User: The target is Cupin from Turicibacter: MSEQNQFYKLKSLNEAQRVIASNSKFRTVYFKFDVGRGLPKHSHNGYATIYVIKGEIGMSFSDGQSYELLTGDFLSFDARVEHDVLATLESEILVTISESLD

The starting antibody Fv, numbered sequentially along each chain, is: VH: EVQLVESGGGLVQPGGSLRLSCAASGFTFSTGLQHWVRQAPGKGLEWVASIFAIINGMSYADSVKGRFTISADTSKNTAYLQMNSLRAEDTAVYYCARGDLLSQKSKKIDAYWGQGTLVTVSS VL: DIQMTQSPSSLSASVGDRVTITCRASQSADSLEAWYQQKPGKAPKLLIYSKGSGKSGVPSRFSGSRSGTDFTLTISSLQPEDFATYYCQQLNVPPLTFGQGTKVEIK

Computed backbone of the complex, before any changes:
Amino acid sequence: MSEQNQFYKLKSLNEAQRVIASNSKFRTVYFKFDVGRGLPKHSHNGYATIYVIKGEIGMSFSDGQSYELLTGDFLSFDARVEHDVLATLESEILVTISESLD
Amino acid sequence: EVQLVESGGGLVQPGGSLRLSCAASGFTFSTGLQHWVRQAPGKGLEWVASIFAIINGMSYADSVKGRFTISADTSKNTAYLQMNSLRAEDTAVYYCARGDLLSQKSKKIDAYWGQGTLVTVSS
Amino acid sequence: DIQMTQSPSSLSASVGDRVTITCRASQSADSLEAWYQQKPGKAPKLLIYSKGSGKSGVPSRFSGSRSGTDFTLTISSLQPEDFATYYCQQLNVPPLTFGQGTKVEIK
Repeated sequence: MSEQNQFYKLKSLNEAQRVIASNSKFRTVYFKFDVGRGLPKHSHNGYATIYVIKGEIGMSFSDGQSYELLTGDFLSFDARVEHDVLATLESEILVTISESLD
Repeated sequence: EVQLVESGGGLVQPGGSLRLSCAASGFTFSTGLQHWVRQAPGKGLEWVASIFAIINGMSYADSVKGRFTISADTSKNTAYLQMNSLRAEDTAVYYCARGDLLSQKSKKIDAYWGQGTLVTVSS
Repeated sequence: DIQMTQSPSSLSASVGDRVTITCRASQSADSLEAWYQQKPGKAPKLLIYSKGSGKSGVPSRFSGSRSGTDFTLTISSLQPEDFATYYCQQLNVPPLTFGQGTKVEIK
């Protein structure tokens, strides 16, 4: 049994967060953040990516690394290291997490 | 109507384990942030752990890191707290609470608490 | 970590009194604080979220305000049902720390 392909026009979303892909290998979530909002310090047991559709976010990692991501920037990272995401401008991002790549 | 119901508390010896459950109804569990907050007898409130189920994102108080694991099963609308290597200082009423992340909502406040479940860690 | 220093730890007051409770955050934080009321044997109950926005069903005598890192809960005219313990919490950055509580007692 094949799964159906999923198509989204992200510009048409009027939601603060939305799961846009979810399967046994990964999950991709759309977030929209007002300035000063984001994802507070957390970890996920796996690897992740962040792509900035629009805006500006800061990321800080507990190992001392930090990043400023602008529109169009992409970061791949080990999400097991505690990190946060903070929108410094109104932002839209895609977060992909990988749970089971065994 | 939003409800949160904790269960799984009890008496356990030091070094033991318990698993707490937080069953939710009246809202979509996967869209919010779920917390465990504890209160030792006669003491104040202490945040223990949070999960943002949509990204499976987890955070822990330093006092429980490595011993406690928060998780969620969105199909059962339930969050869990697995507590291992329990110590006497973990004795408390454990509350489950729902709150918003810092993602966007500015106008409406959702903060719901369960009734609590007592965990006693004693010889 | 943001510490929340709540004062006073207790106070005695009479019905009708104006009561003020203050929390100070150890760092400048942008704006997500909550105030809770807790009665003995009960779960905490949200009163105020952020700068004075009360939850539906919370009496108008409860208000919150902020000046810099200081956050204040005011009860404009204390009622018999307001004798309880009050907690502040910062919701900006984990650990999501609480103040140590303020017990409001009948005089």

Advisor: All structures and outcomes here are computed predictions, and none has been checked by experiment.

User: What does heavy L101K + light L32F do to the starting design?

Advisor: This candidate is computed to be unfavorable. Heavy L101 in CDR-H3 has no steady contact, and lysine only grazes target Q17. Light 32 in CDR-L1 brushes target R37 with either side chain. Such faint contacts don't explain the decline.

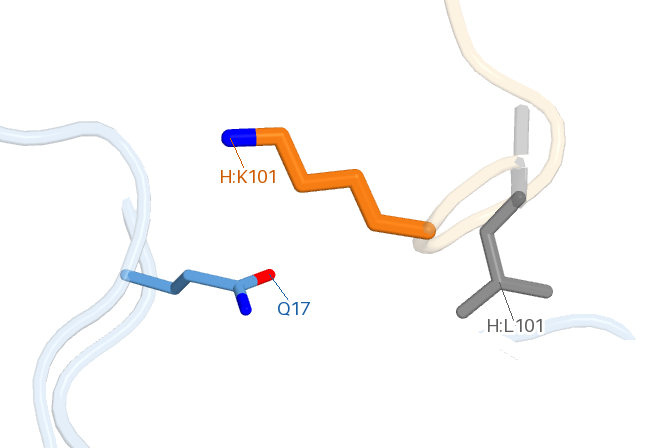
Heavy L101K near target Q17, with the old binder laid onto the new pose, the old side chain gray, the new one orange and the target's residues blue. Only one of the repeated predictions is pictured each time, with dashes for its possible hydrogen bonds; some don't hold up in repeat predictions, and the text doesn't count them.

User: And heavy L102W + light L32F?

Advisor: The pair is computed to be neutral. Heavy L102 skims target R37 and G38, whereas the broader tryptophan rests against L39 and P40. Light F32 now packs against target R37. Heavy T31 loses its backbone hydrogen bond to target Q17, which may offset the added packing.

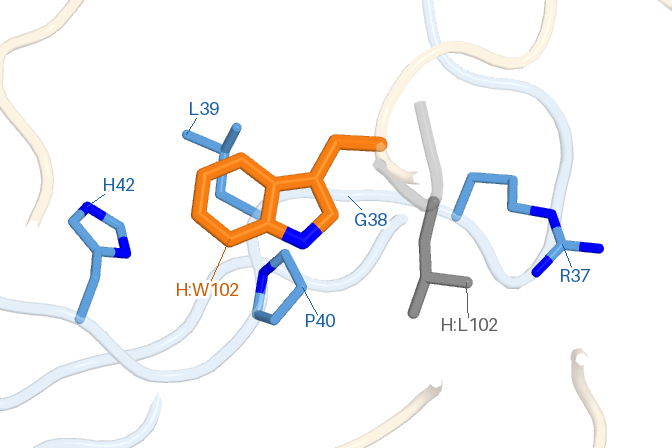
Heavy L102W beside target R37, G38, L39 and P40.

User: What about heavy I55A + light P94K?

Advisor: That is computed to be strongly unfavorable. Heavy I55 in CDR-H2 sits against target V29, F31, L39 and H42, and light P94 in CDR-L3 against P40 and K41. The candidate has no reliable placement on the target. Alanine may leave a largely hydrophobic patch underfilled, and lysine may be repelled by target K41.

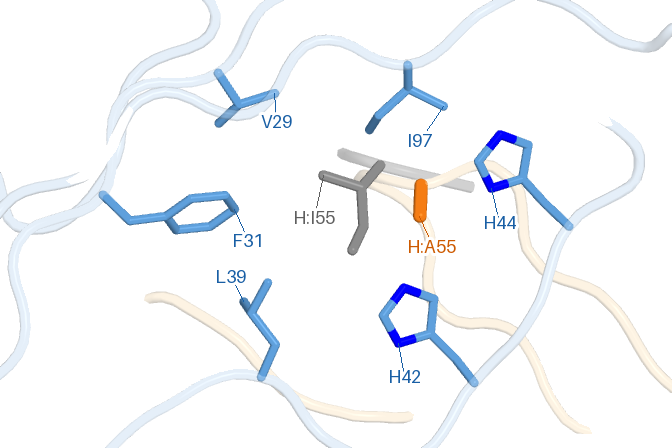
Heavy I55A with target V29, F31, L39 and H42.

User: How does heavy N56D + light P94Y fare?

Advisor: It is computed to be neutral, so the start remains the current lead. Heavy N56 only skirts target S43, H44 and I97, while aspartate packs against H44 and hydrogen-bonds to it through backbone and side chain. Light Y94 keeps proline's contact with target P40 but drops K41, and heavy T31 loses its bond to target Q17. Gains and losses may cancel.

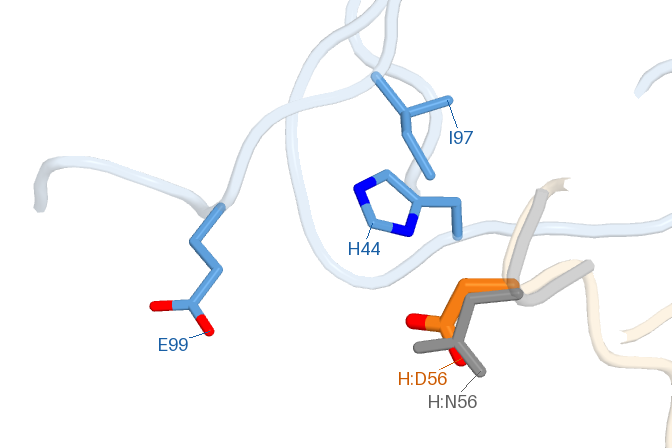
Heavy N56D near target H44 and I97.

User: What happens with heavy I55Y + heavy L102D?

Advisor: These swaps are computed to be strongly unfavorable. Heavy I55's hydrophobic packing and heavy L102's faint contact with target R37 and G38 give way to an uncertain binding position. Tyrosine may be too bulky for the patch around target F31, though the new charge at heavy 102 could also contribute.

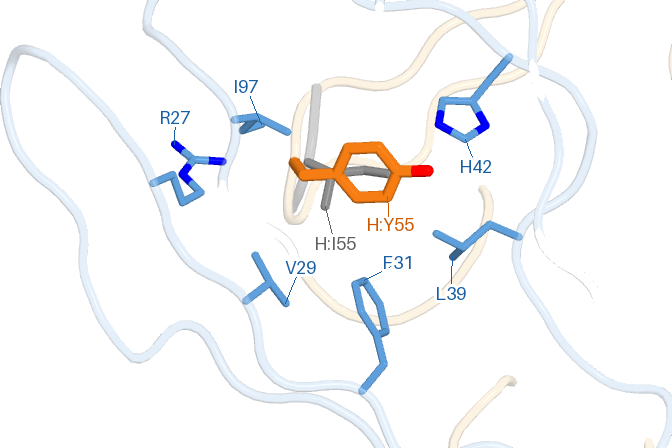
Heavy I55Y among target V29, F31, L39 and H42.

User: And heavy A53I + heavy S103R?

Advisor: The result is computed to be neutral. Heavy 53 keeps its hydrogen bond to target R27, which uses the binder's backbone. Heavy S103 only brushes target R37, while the long arginine lies along R37, G38 and P40, bonds backbone to backbone with G38 and forms a salt bridge with D84. It is unclear why those additions bring no gain.

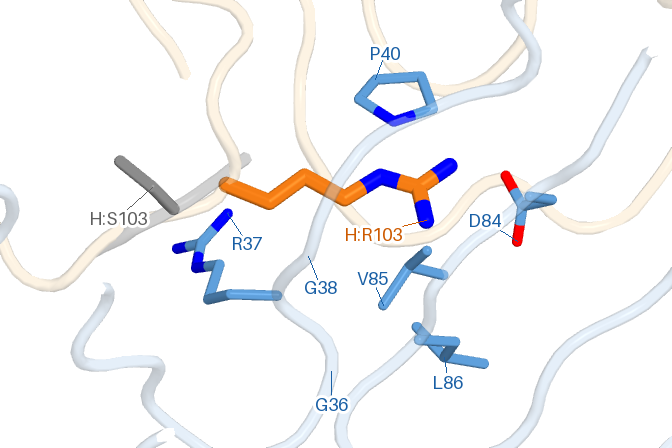
Heavy S103R with target R37, G38, P40 and D84.

User: What about heavy G57K + light L32T?

Advisor: This candidate is computed to be strongly unfavorable. Heavy G57 lies just beside target H42 and S43, and light L32 grazes R37; after the swaps, no dependable arrangement emerges. CDR-H2 may need glycine's small size or backbone freedom here, although the light swap's effect can't be separated.

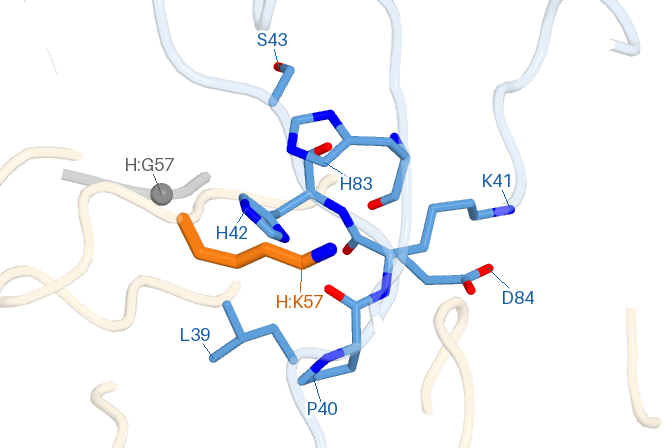
Heavy G57K near target H42 and S43, with the variant laid onto the earlier design's pose.

User: How about heavy A53L + heavy N56D?

Advisor: The combination is computed to be favorable and becomes the current lead. Heavy L53 retains the backbone bond to target R27, and heavy D56 again turns a glancing contact into packing and hydrogen bonds with target H44. Heavy S59 gains a hydrogen bond to target K41's backbone, while heavy T31 loses target Q17 and heavy I55 loses V29. Aspartate plausibly suits the histidine as a hydrogen-bond acceptor, but its earlier pairing was neutral, so it can't take sole credit.

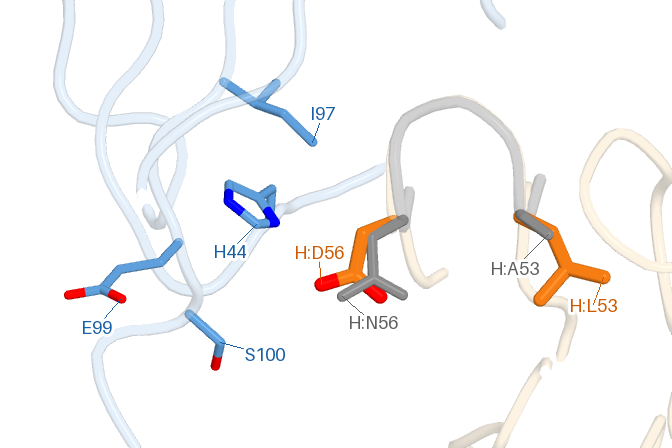
Heavy N56D + heavy A53L, with target H44 and I97 nearby.

User: On that lead, what does heavy S103I + light V93S do?

Advisor: It is computed to be favorable, and both swaps carry forward. Heavy S103 has no steady contact in the lead, but isoleucine nestles against target A16, Q17 and F33 and bonds backbone to backbone with D34. Heavy L101 picks up target P40 and heavy Q104 picks up A16, while heavy S59's bond disappears. Light 93 makes no lasting contact either way, so a new hydrophobic foothold for CDR-H3 is the likelier explanation.

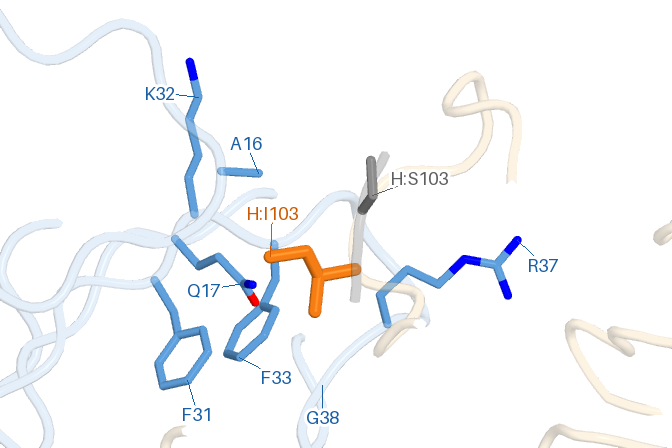
Heavy S103I with target A16, Q17 and F33, the old binder laid onto the new pose.

User: And heavy G57D + heavy I103L?

Advisor: Together they are computed to be strongly unfavorable. Heavy G57's faint contact with target H42 and S43 and heavy I103's foothold give way to a complex that can't be placed reliably. Leucine branches differently and may fit less well, but replacing glycine, the more drastic change, is the stronger suspect.

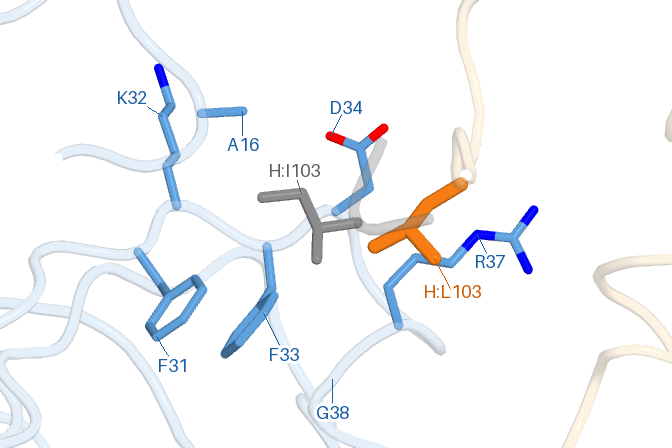
Heavy I103L near target A16, F33 and D34, with the variant laid onto the earlier design's pose.

User: What about heavy S59I + light D30Y?

Advisor: This pair is computed to be unfavorable. Heavy S59 skims target K41 and H42, and isoleucine packs against H42. Light Y30 loses aspartate's slight contact with target R37. Heavy D56 trades its side-chain bond and packing with target H44 for a salt bridge to R27, and light P94 slips off target K41. The losses may outweigh the gains.

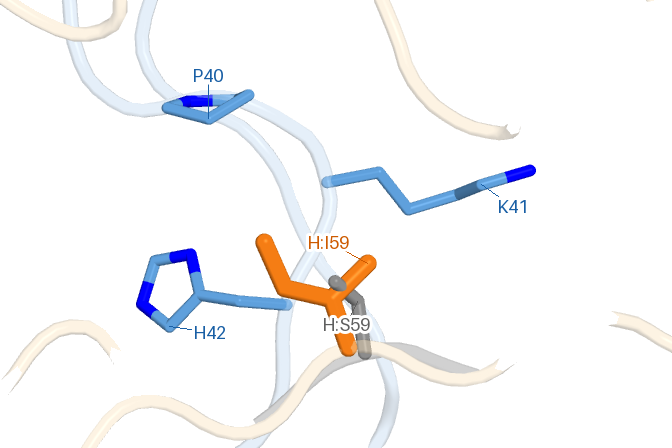
Heavy S59I beside target P40, K41 and H42.

User: How does heavy L53I + heavy I55T do?

Advisor: The candidate is computed to be unfavorable. Heavy I53 loses the backbone bond to target R27. Heavy I55 covers target F31, L39 and H42, while threonine shifts to V29, F31 and I97, with a backbone bond to H44. Heavy T31 regains target Q17 and heavy I54 reaches R18, but heavy D56's side chain leaves target H44 and heavy L101 leaves P40. Isoleucine at heavy 53 was tolerated earlier, which points toward the smaller, more polar threonine.

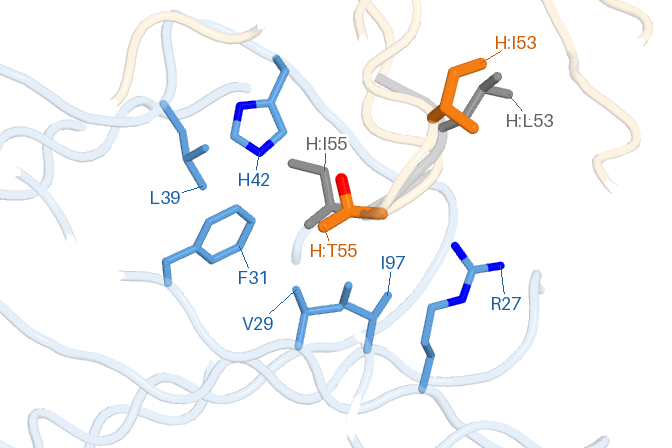
Heavy I55T + heavy L53I with target R27, V29, F31, L39, H42 and I97.

User: And heavy D56F + heavy L101Y?

Advisor: That is computed to be unfavorable. Heavy F56 leans on target R27 and gives up aspartate's hydrogen bonds with H44. Heavy Y101 loses leucine's packing on target P40, and heavy I103 loses F33. Gains elsewhere, including a salt bridge from light D1 to target K41, apparently don't compensate.

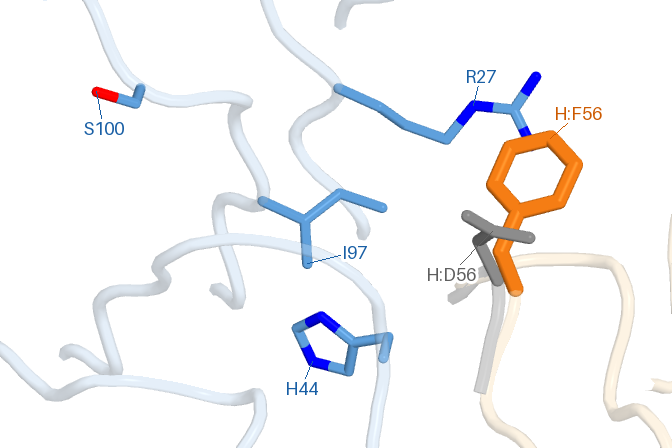
Heavy D56F near target R27 and H44.

User: What does heavy I103V + light D30N give?

Advisor: It is computed to be neutral, and the current lead stays. Heavy V103 keeps target A16, F33 and the backbone bond with D34, exchanging Q17 for F31. Light N30 goes from grazing target R37 to hydrogen-bonding with G36 and R37. Valine shares isoleucine's branching near the backbone, which may preserve the fit.

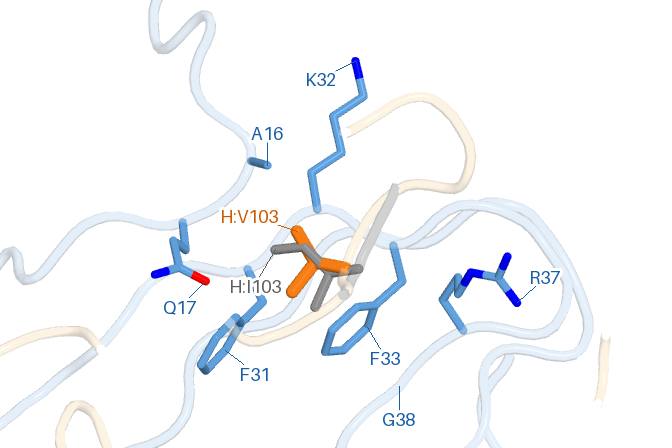
Heavy I103V with target A16, Q17, F31 and F33.

User: What about heavy G57M + light D30L?

Advisor: These swaps are computed to be strongly unfavorable. Heavy M57 packs against target P40 and H42, more contact than glycine makes, but heavy D56 loses its backbone bond to target H44. Light L30 drops the faint contact with target R37. Heavy F52 gains target F31 and heavy S59 bonds to K41's backbone. Positive, negative and hydrophobic replacements of heavy G57 all accompany large declines, suggesting the loop needs glycine.

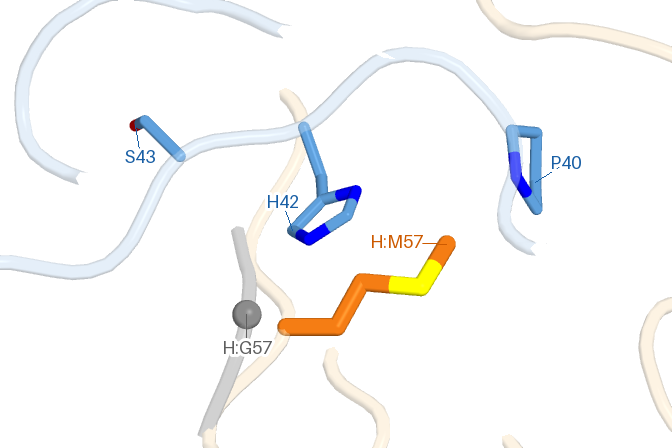
Heavy G57M beside target P40, H42 and S43.

User: And heavy F52M + heavy M58T?

Advisor: The pair is computed to be favorable and gives a new current lead. Heavy M52 packs against target P40 and H42, as phenylalanine does in the previous lead, and heavy T58 keeps the backbone pairing with target S43. Heavy I55 regains target V29 and heavy L101 reaches L39. Heavy D56's side chain leaves target H44 for a salt bridge with R27, while heavy K65 loses its bridge to target E82. Smaller side chains may let CDR-H2 settle better, though neither swap is isolated.

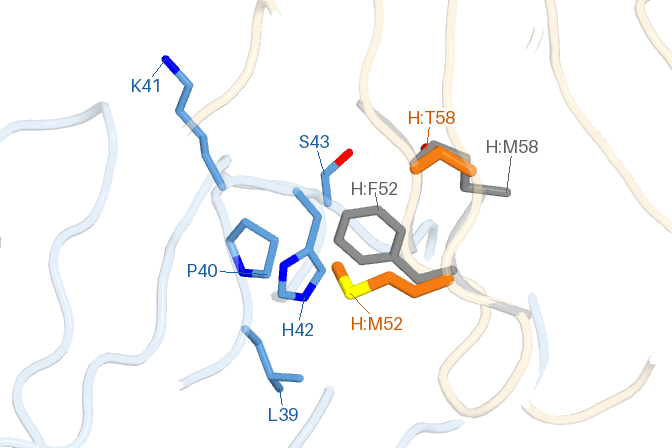
Heavy F52M + heavy M58T along target P40, H42 and S43.

User: How does heavy I55T + heavy D56N fare?

Advisor: This candidate is computed to be unfavorable. Heavy T55 keeps target F31 and adds I97 and a backbone bond to H44, but abandons V29, L39 and H42. Uncharged heavy N56 loses the salt bridge to target R27 and the backbone bond to H44. Heavy L53 also loses its bond to target R27, and heavy K105 its packing on D34. Heavy T31 and K65 regain target Q17 and E82, which seemingly can't replace the lost packing and charge.

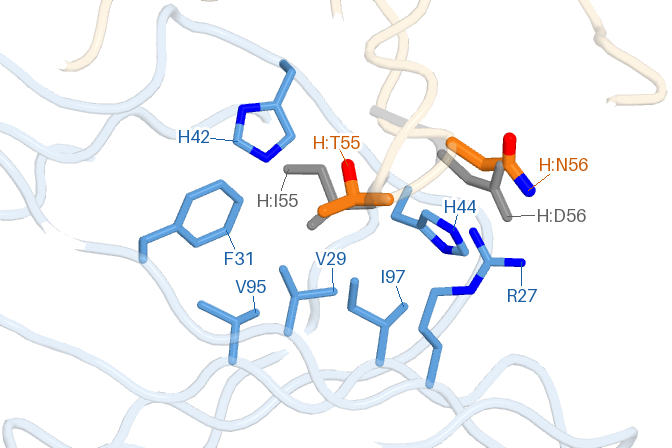
Heavy I55T + heavy D56N with target R27, V29, F31, H42, H44 and I97.

User: Which design comes out best, and what does this target want?

Advisor: The best carries heavy F52M + A53L + N56D + M58T + S103I and light V93S. It is computed to be strongly favorable relative to the start, with a confidently predicted interface: VH: EVQLVESGGGLVQPGGSLRLSCAASGFTFSTGLQHWVRQAPGKGLEWVASIMLIIDGTSYADSVKGRFTISADTSKNTAYLQMNSLRAEDTAVYYCARGDLLIQKSKKIDAYWGQGTLVTVSS VL: DIQMTQSPSSLSASVGDRVTITCRASQSADSLEAWYQQKPGKAPKLLIYSKGSGKSGVPSRFSGSRSGTDFTLTISSLQPEDFATYYCQQLNSPPLTFGQGTKVEIK

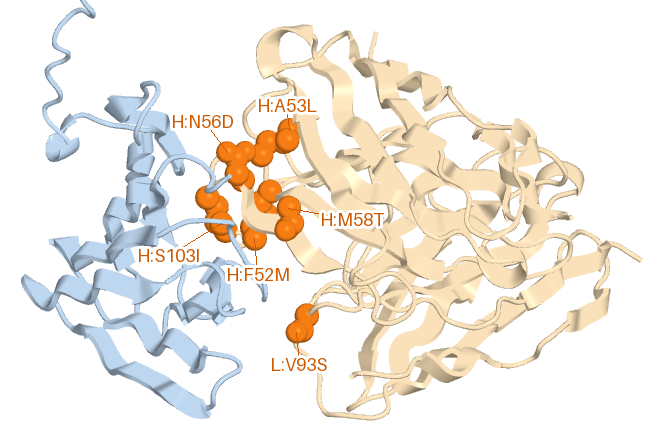
The whole final complex, with the target pale blue, the binder pale orange and side chains that differ from the start as orange spheres.

The predictions favor a hydrophobic CDR-H2 tip, with heavy I54 against target Q17, V19, V29 and F31, heavy I55 against V29, F31, L39 and H42, and heavy M52 against P40 and H42. Around it, the backbones of heavy L53 and I54 bond to target R27, and that of heavy T58 to S43. Heavy 56 appears to suit aspartate, which pairs with target R27 while its backbone holds H44.

In CDR-H3, they favor heavy L101 against target F31 and L39, and isoleucine or valine at heavy 103 against A16 and F33. Polar heavy Q104 and K105 hydrogen-bond along the target's K32 to R37 stretch. The light chain contributes mainly through P94 against target K41.

They disfavor replacing heavy G57, putting smaller, polar or aromatic residues at heavy 55, removing heavy D56's charge, and placing lysine or tyrosine at heavy 101. Every swap comes paired with another, so these preferences are inferences, and extra contacts alone don't reliably improve predicted binding.